Recognition of a Sensory Transduction Regulator by a Nanobody

The target was a sensory transduction regulator from Nocardiaceae, possibly a single domain of it.

Target sequence: MSDAAQTLLARTEAALAPLGAVERADDGSLRFEYSGALCSVSAMTLTDGLDVLALTCVLAWDVPASDAVPQRIATLNADIQFGTVLAVDRGETVDVILRYTFPAGGLDDTALTTMVLLVLSATADARETLA

Starting nanobody, numbered sequentially along the chain: QVQLVESGGGLVQAGGSLRLSCVVSGSIDWNTRMGWYRQAPGKQRELVAAINVLGETRYVDSVKGRFTISKDNAKKTVYLQMNSLKPEDTADYFCNLRNFLPPEPDVWGQGTQVTVSS

Modelled complex:
């Protein structure tokens, strides 16, 4: 991970701190729980001056595989502005995640915090809809 | 690099109880999900119970109220308490580890046999 990506991740960790405990995983990502969702944040520099955050949140796990799951996912994605909902095929079950990647290195701290909270709000709403 | 070792299987009379254990070598982080699966002869492997790092659990309908999954993070061990056993519970039981973030291929143990006699 580049120095710029480490700085962006540290800024993001500070933005998350009021929400609860945040841990650093061995791969350098941030790990936390938000409204019952297991969430991860990573950062990378794509090129000089372009640092991105990637948020991934678990919406549901061990959902029985059925033809209804892709339809529910399509319905969620039609209404979500800050994230994409994906199924992870495990065979007899699927896991459902929300993922969002966005340029963040140039955002001030207020804008960065706002974007992170918008993704987490979408996560909470999507989890409630899937319940 | 993570390895799973199951134990506790055996022969038991219908109505009896067994406790399976699965010892994990490697780290269990808070996005790790552990599960128990079973496979009877001639059948496909099926989920029995699962638990995630937050302690949320899932069970297949046929074992609800009879089986309990739990874990001891200090011992890096996941348990399956099986009560009121029935002959249809006879199977090889496998421990499974799954990471959600990032999604990675499952890790499986070698299994432990449970035989329930009528």

All structures and effects on binding described here came from computational prediction, not laboratory measurement.

The first mutant was Asp29Glu/Arg33Tyr/Arg98Gln. The nanobody's Asp29 had formed a salt bridge with target Arg31. Arg33 and Arg98 had both paired with target Asp62, while resting on target Trp61 and Arg90, respectively. With these edits, the predicted hold on the target loosened greatly, and the starting design remained the incumbent. The mutant could not be placed reliably. Removing both positive partners of Asp62 was a plausible cause, though the edits were not separated.

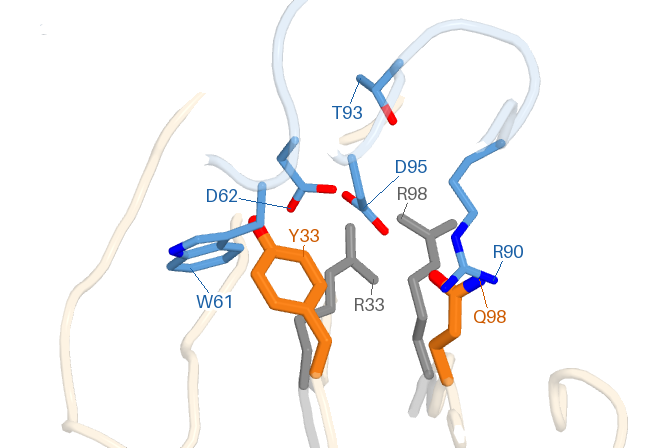
Arg33Tyr/Arg98Gln laid onto the earlier pose near target Trp61, Asp62 and Arg90, with old side chains gray, new ones orange and target residues blue. These views use one predicted model apiece and draw its polar contacts as dashes; some don't hold up in repeat predictions, and the text doesn't count them.

Leu54Phe/Arg98Phe/Asp106Lys changed CDR2 and CDR3. Leu54 had lain against target Glu33 and Leu38, Arg98 had paired with target Asp62, and Asp106 with target Arg90. Predicted affinity fell far below the incumbent's. No dependable binding geometry emerged. Erasing these salt bridges and bringing a lysine toward Arg90 may have spoiled the match of charges.

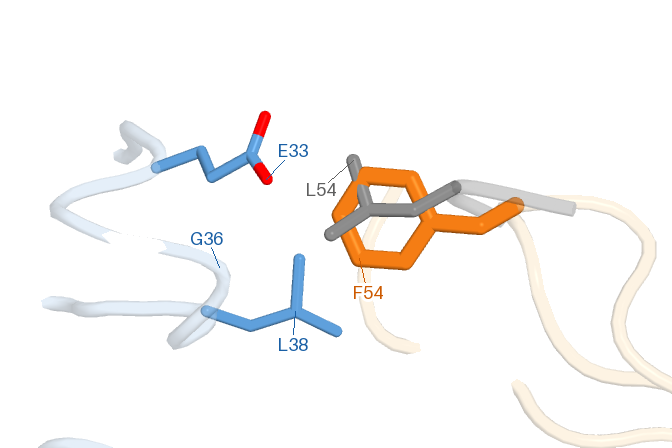
Leu54Phe beside target Glu33, Gly36 and Leu38.

In Asp29Thr/Asn52Arg/Phe100Trp, Asp29 had been the partner of target Arg31, Asn52 had touched target Trp61, and Phe100 had sat among target Leu38, Val58, Trp61 and Asp95. When these edits were introduced, the computed verdict was severe impairment. The mutant's position was uncertain, so a lost salt bridge could not be distinguished from crowding by the larger side chains.

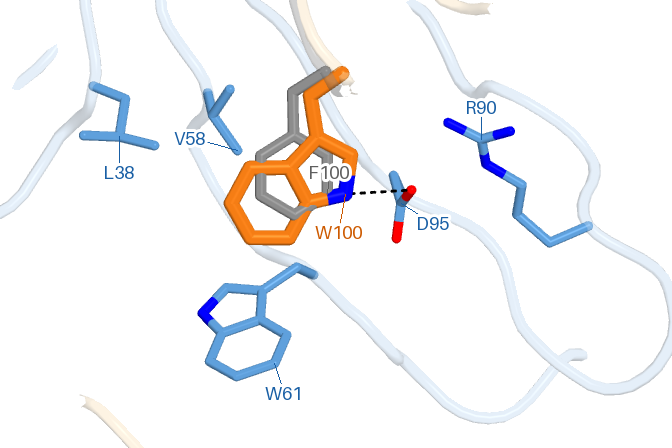
Phe100Trp among target Leu38, Val58, Trp61, Arg90 and Asp95.

Asn52Trp was evaluated alone, at the CDR2 position touching target Trp61. The resulting nanobody was predicted to bind about as tightly as the incumbent, which was retained. The indole reached target Leu38 and Val58 as well as Trp61, and the nanobody's Glu56 settled against Trp61, but its Leu54 left Leu38. Packing seemed to have been redistributed with little net gain.

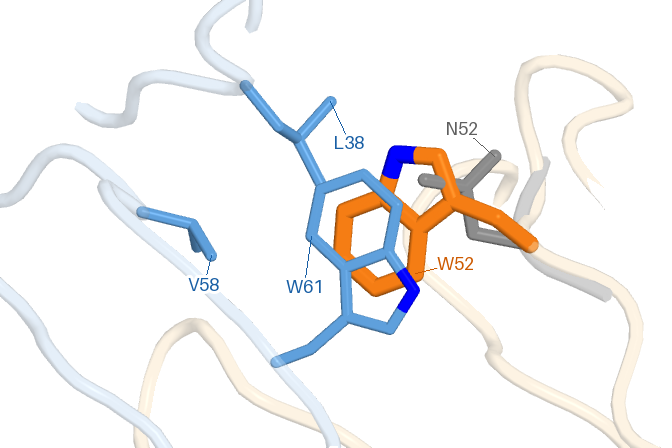
Asn52Trp beside target Leu38, Val58 and Trp61.

Arg98Asp reversed the charge of the CDR3 residue that bridged to target Asp62 and lay against the like-charged target Arg90. With this edit, the modelled grip slackened sharply. No trustworthy complex was obtained. An aspartate might have suited Arg90, but the result suggested that the long, positive side chain reaching Asp62 mattered more.

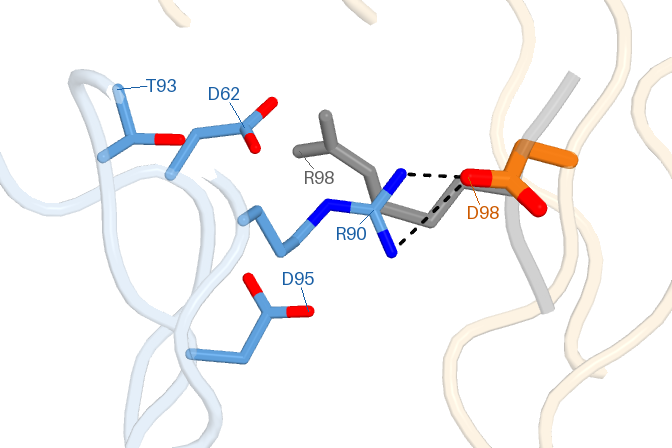
Arg98Asp near target Asp62, Arg90, Thr93 and Asp95.

Leu101Phe enlarged a CDR3 side chain that rested on the strand residues Cys39, Ser40, Thr56 and Val58 of the target. Expected affinity increased, and this mutant became the incumbent. Phe101 kept those contacts, extended to target Arg31 and Leu38, and made a backbone hydrogen bond with Arg31. The flat ring probably covered this patch of mostly small side chains more fully than leucine had.

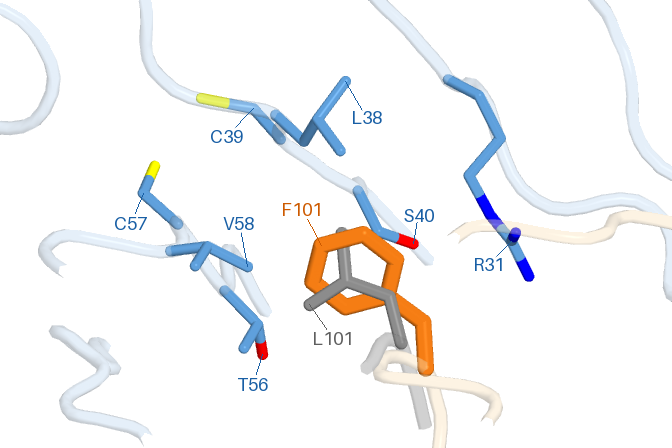
Leu101Phe against target Arg31, Leu38, Cys39, Ser40, Thr56 and Val58.

Trp30Arg replaced a CDR1 ring that, in the new incumbent, leaned on target Arg31. The computed verdict on binding was impairment. Arg30 formed a salt bridge with target Glu23, while the nanobody's Pro103 and Glu104 picked up contacts with target Val88 and Arg90. These gains evidently did not suffice, perhaps because an exposed ion pair was worth less than the packing surrendered on Arg31.

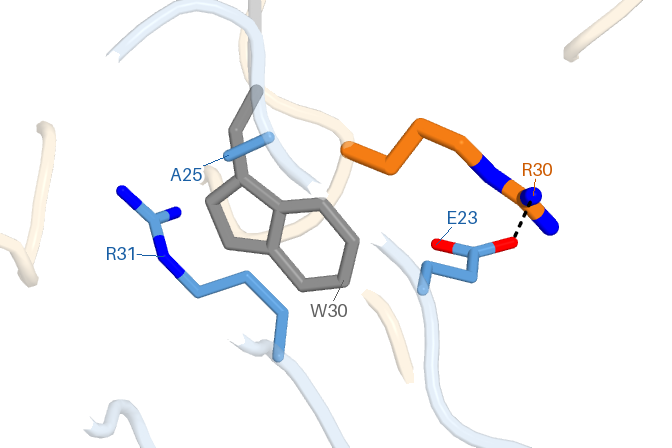
Trp30Arg near target Glu23, Ala25 and Arg31.

Trp30Ile/Asn31Gly/Pro103Asp changed the same tryptophan on target Arg31, along with two residues that had no persistent target contact. The result was a far tighter predicted binder, and it became the incumbent. Ile30 nestled against target Glu23, Arg31, Phe32 and Leu38 and made a backbone hydrogen bond with Glu23. The nanobody's Ser27 gained a hydrogen bond to target Asp26, while its Asp106 lost the bridge to target Arg90. Gly31 and Asp103 made no lasting contacts. A smaller side chain beside a flexible glycine may have let CDR1 sit closer, but no edit could be credited individually.

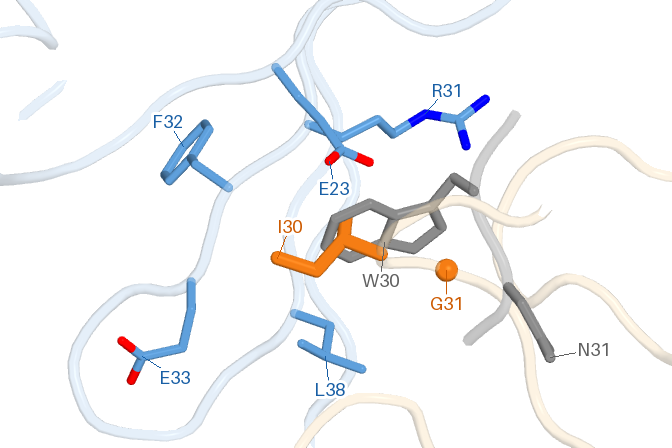
Trp30Ile/Asn31Gly, with the old nanobody laid onto the new pose, near target Glu23, Arg31, Phe32 and Leu38.

Ile51Phe/Glu56Asp/Asn99Trp altered peripheral residues: Ile51 and Glu56 had only grazed target Trp61, and Asn99 had brushed target Arg31 and Arg90. With these edits, the predicted hold weakened drastically. The mutant found no convincing placement. The bulky rings could have distorted the loops, although the faint original contacts offered no clear explanation.

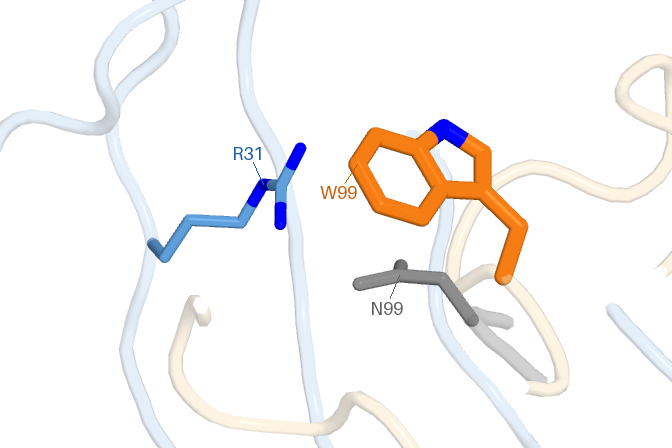
Asn99Trp near target Arg31.

Glu56Asp was next made alone, shortening the CDR2 acid at the fringe of target Trp61. Modelled affinity dropped steeply relative to the incumbent. Asp56 skimmed Trp61 just as glutamate had, so the contacts did not explain the loss.

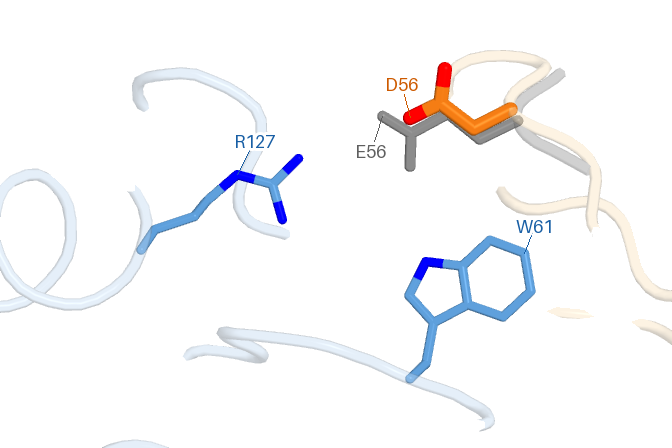
Glu56Asp with target Trp61 and Arg127.

Met34Ile/Glu56Asp/Pro102Thr combined that edit near target Trp61 with changes to Met34, which had no stable target contact, and Pro102, which lightly touched target Arg31. The predicted verdict was improvement, and all three edits passed into the incumbent. Contacts were essentially unaltered and did not account for the gain. Ile34 or Thr102 may have adjusted loop shape; in any case, the effect of Asp56 appeared to depend on the surrounding sequence.

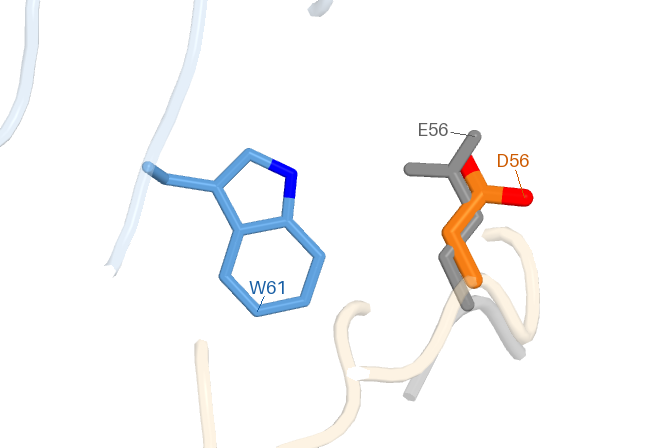
Glu56Asp beside target Trp61.

Ile30Trp/Gly31Asp/Asn99His was then evaluated. Ile30 had held its backbone hydrogen bond and packing around target Glu23, while Gly31 lay at the margin of target Arg31, and Asn99 at those of Arg31 and Arg90. The mutant was predicted to be a looser binder than the incumbent. Asp31 bridged to target Arg31, and His99 made a backbone hydrogen bond with target Arg90. However, Trp30 lacked the contacts with Glu23, and the nanobody's Asp29 lost its bridge to Arg31, along with its proximity to the like-charged Glu23. The new bonds seemingly came at the cost of a better CDR1 arrangement.

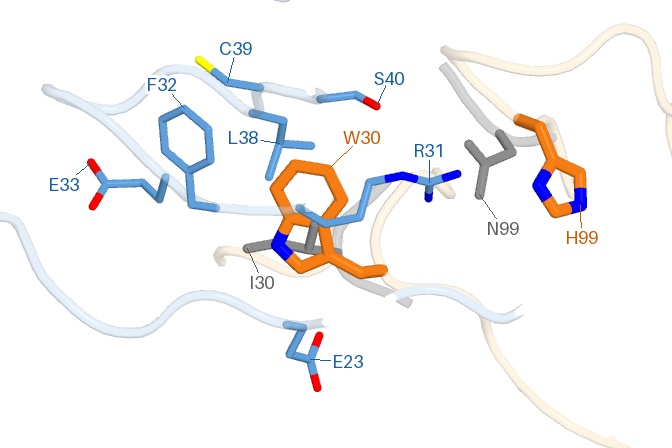
Ile30Trp/Asn99His near target Glu23, Arg31, Phe32, Leu38 and Ser40.

Asp29Trp replaced the CDR1 acid that paired with target Arg31 while lying close to target Glu23. With this edit, the computed hold loosened greatly. Trp29 found no stable partner, and neighboring Ile30 lost its backbone hydrogen bond with Glu23. The salt bridge probably helped position the loop, outweighing any repulsion from Glu23.

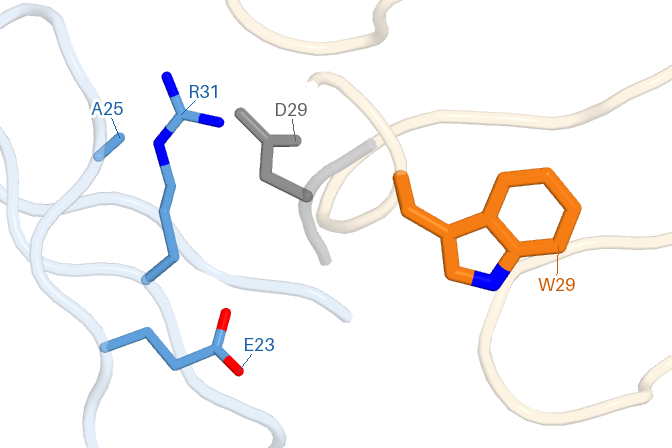
Asp29Trp near target Glu23, Ala25 and Arg31.

Ile30Arg put a charge in place of the side chain lying against target Glu23, Arg31, Phe32 and Leu38. Predicted affinity was roughly maintained, and the incumbent stayed. Arg30 gave up Phe32 and Leu38 but kept the backbone hydrogen bond to Glu23 and the packing on Glu23 and Arg31. The earlier Arg30 mutant had lacked that bond, suggesting that the seating of the backbone mattered more here than the side chain's identity.

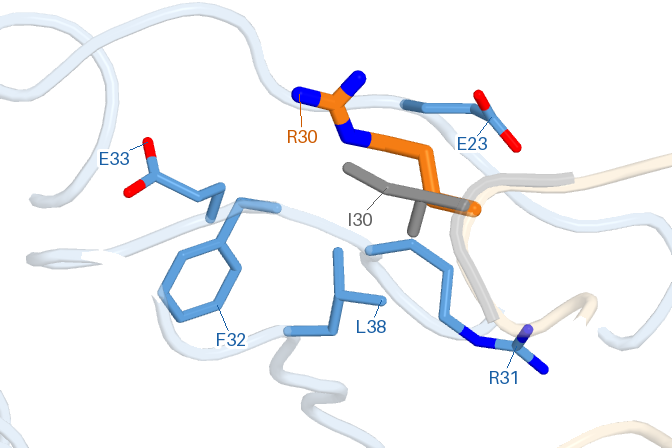
Ile30Arg near target Glu23, Arg31, Phe32 and Leu38.

Thr102Ile exchanged a hydroxyl for a nonpolar group at a CDR3 position just within reach of target Arg31. The computed verdict was no appreciable change, and the edit was not kept. Ile102 made equally slight contact, so the position was presumably too peripheral to benefit from added hydrophobicity.

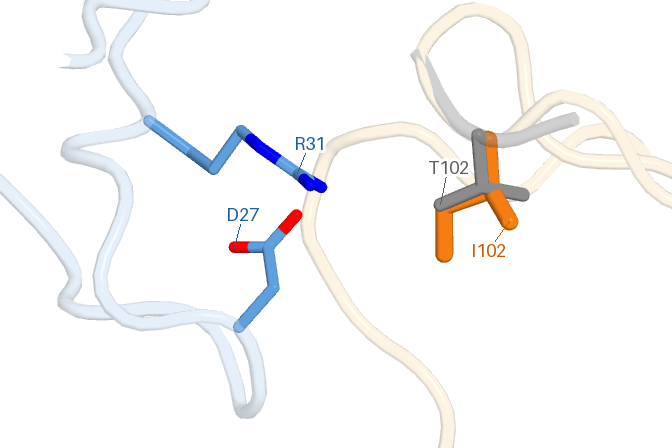
Thr102Ile near target Asp27 and Arg31.

The best design overall carried Trp30Ile/Asn31Gly/Met34Ile/Glu56Asp/Leu101Phe/Pro102Thr/Pro103Asp. It was predicted to bind far more tightly than the starting nanobody, with a confidently modelled interface.

Final sequence: QVQLVESGGGLVQAGGSLRLSCVVSGSIDIGTRIGWYRQAPGKQRELVAAINVLGDTRYVDSVKGRFTISKDNAKKTVYLQMNSLKPEDTADYFCNLRNFFTDEPDVWGQGTQVTVSS

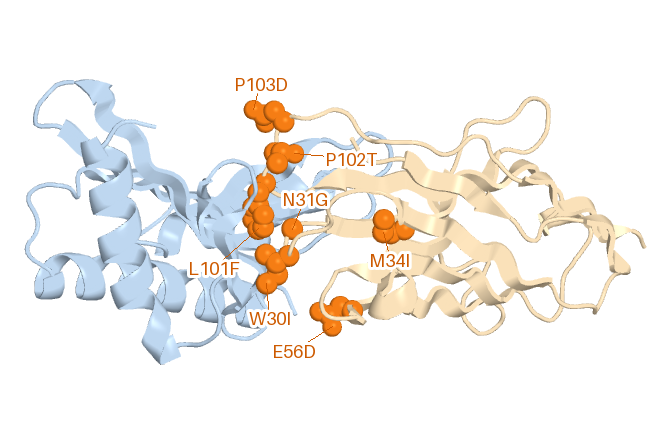
The final complex, with the target pale blue, the nanobody pale orange, and side chains differing from the start shown as orange spheres.

The predictions favored a binder that covered the target's strands around Leu38 and Val58 with nonpolar side chains. Phenylalanines at nanobody positions 100 and 101 formed this center, supported by Val53 and Leu54 on target Leu38. On one flank, target Trp61 and Asp62 were met by the nanobody's Arg33, Arg58 and Arg98, with a positive charge at 98 preferred despite nearby target Arg90. On the other, the models favored an acid at nanobody position 29 for target Arg31, and a residue at 30 making a backbone hydrogen bond with target Glu23, whether isoleucine or arginine.

The predictions weighed against removing Arg98 or Asp29, and against adding salt bridges at the expense of CDR1 packing. Extra bulk at nanobody position 52 and extra hydrophobicity at 102 brought no evident benefit, while Asp56 was favored only in company with Ile34 and Thr102.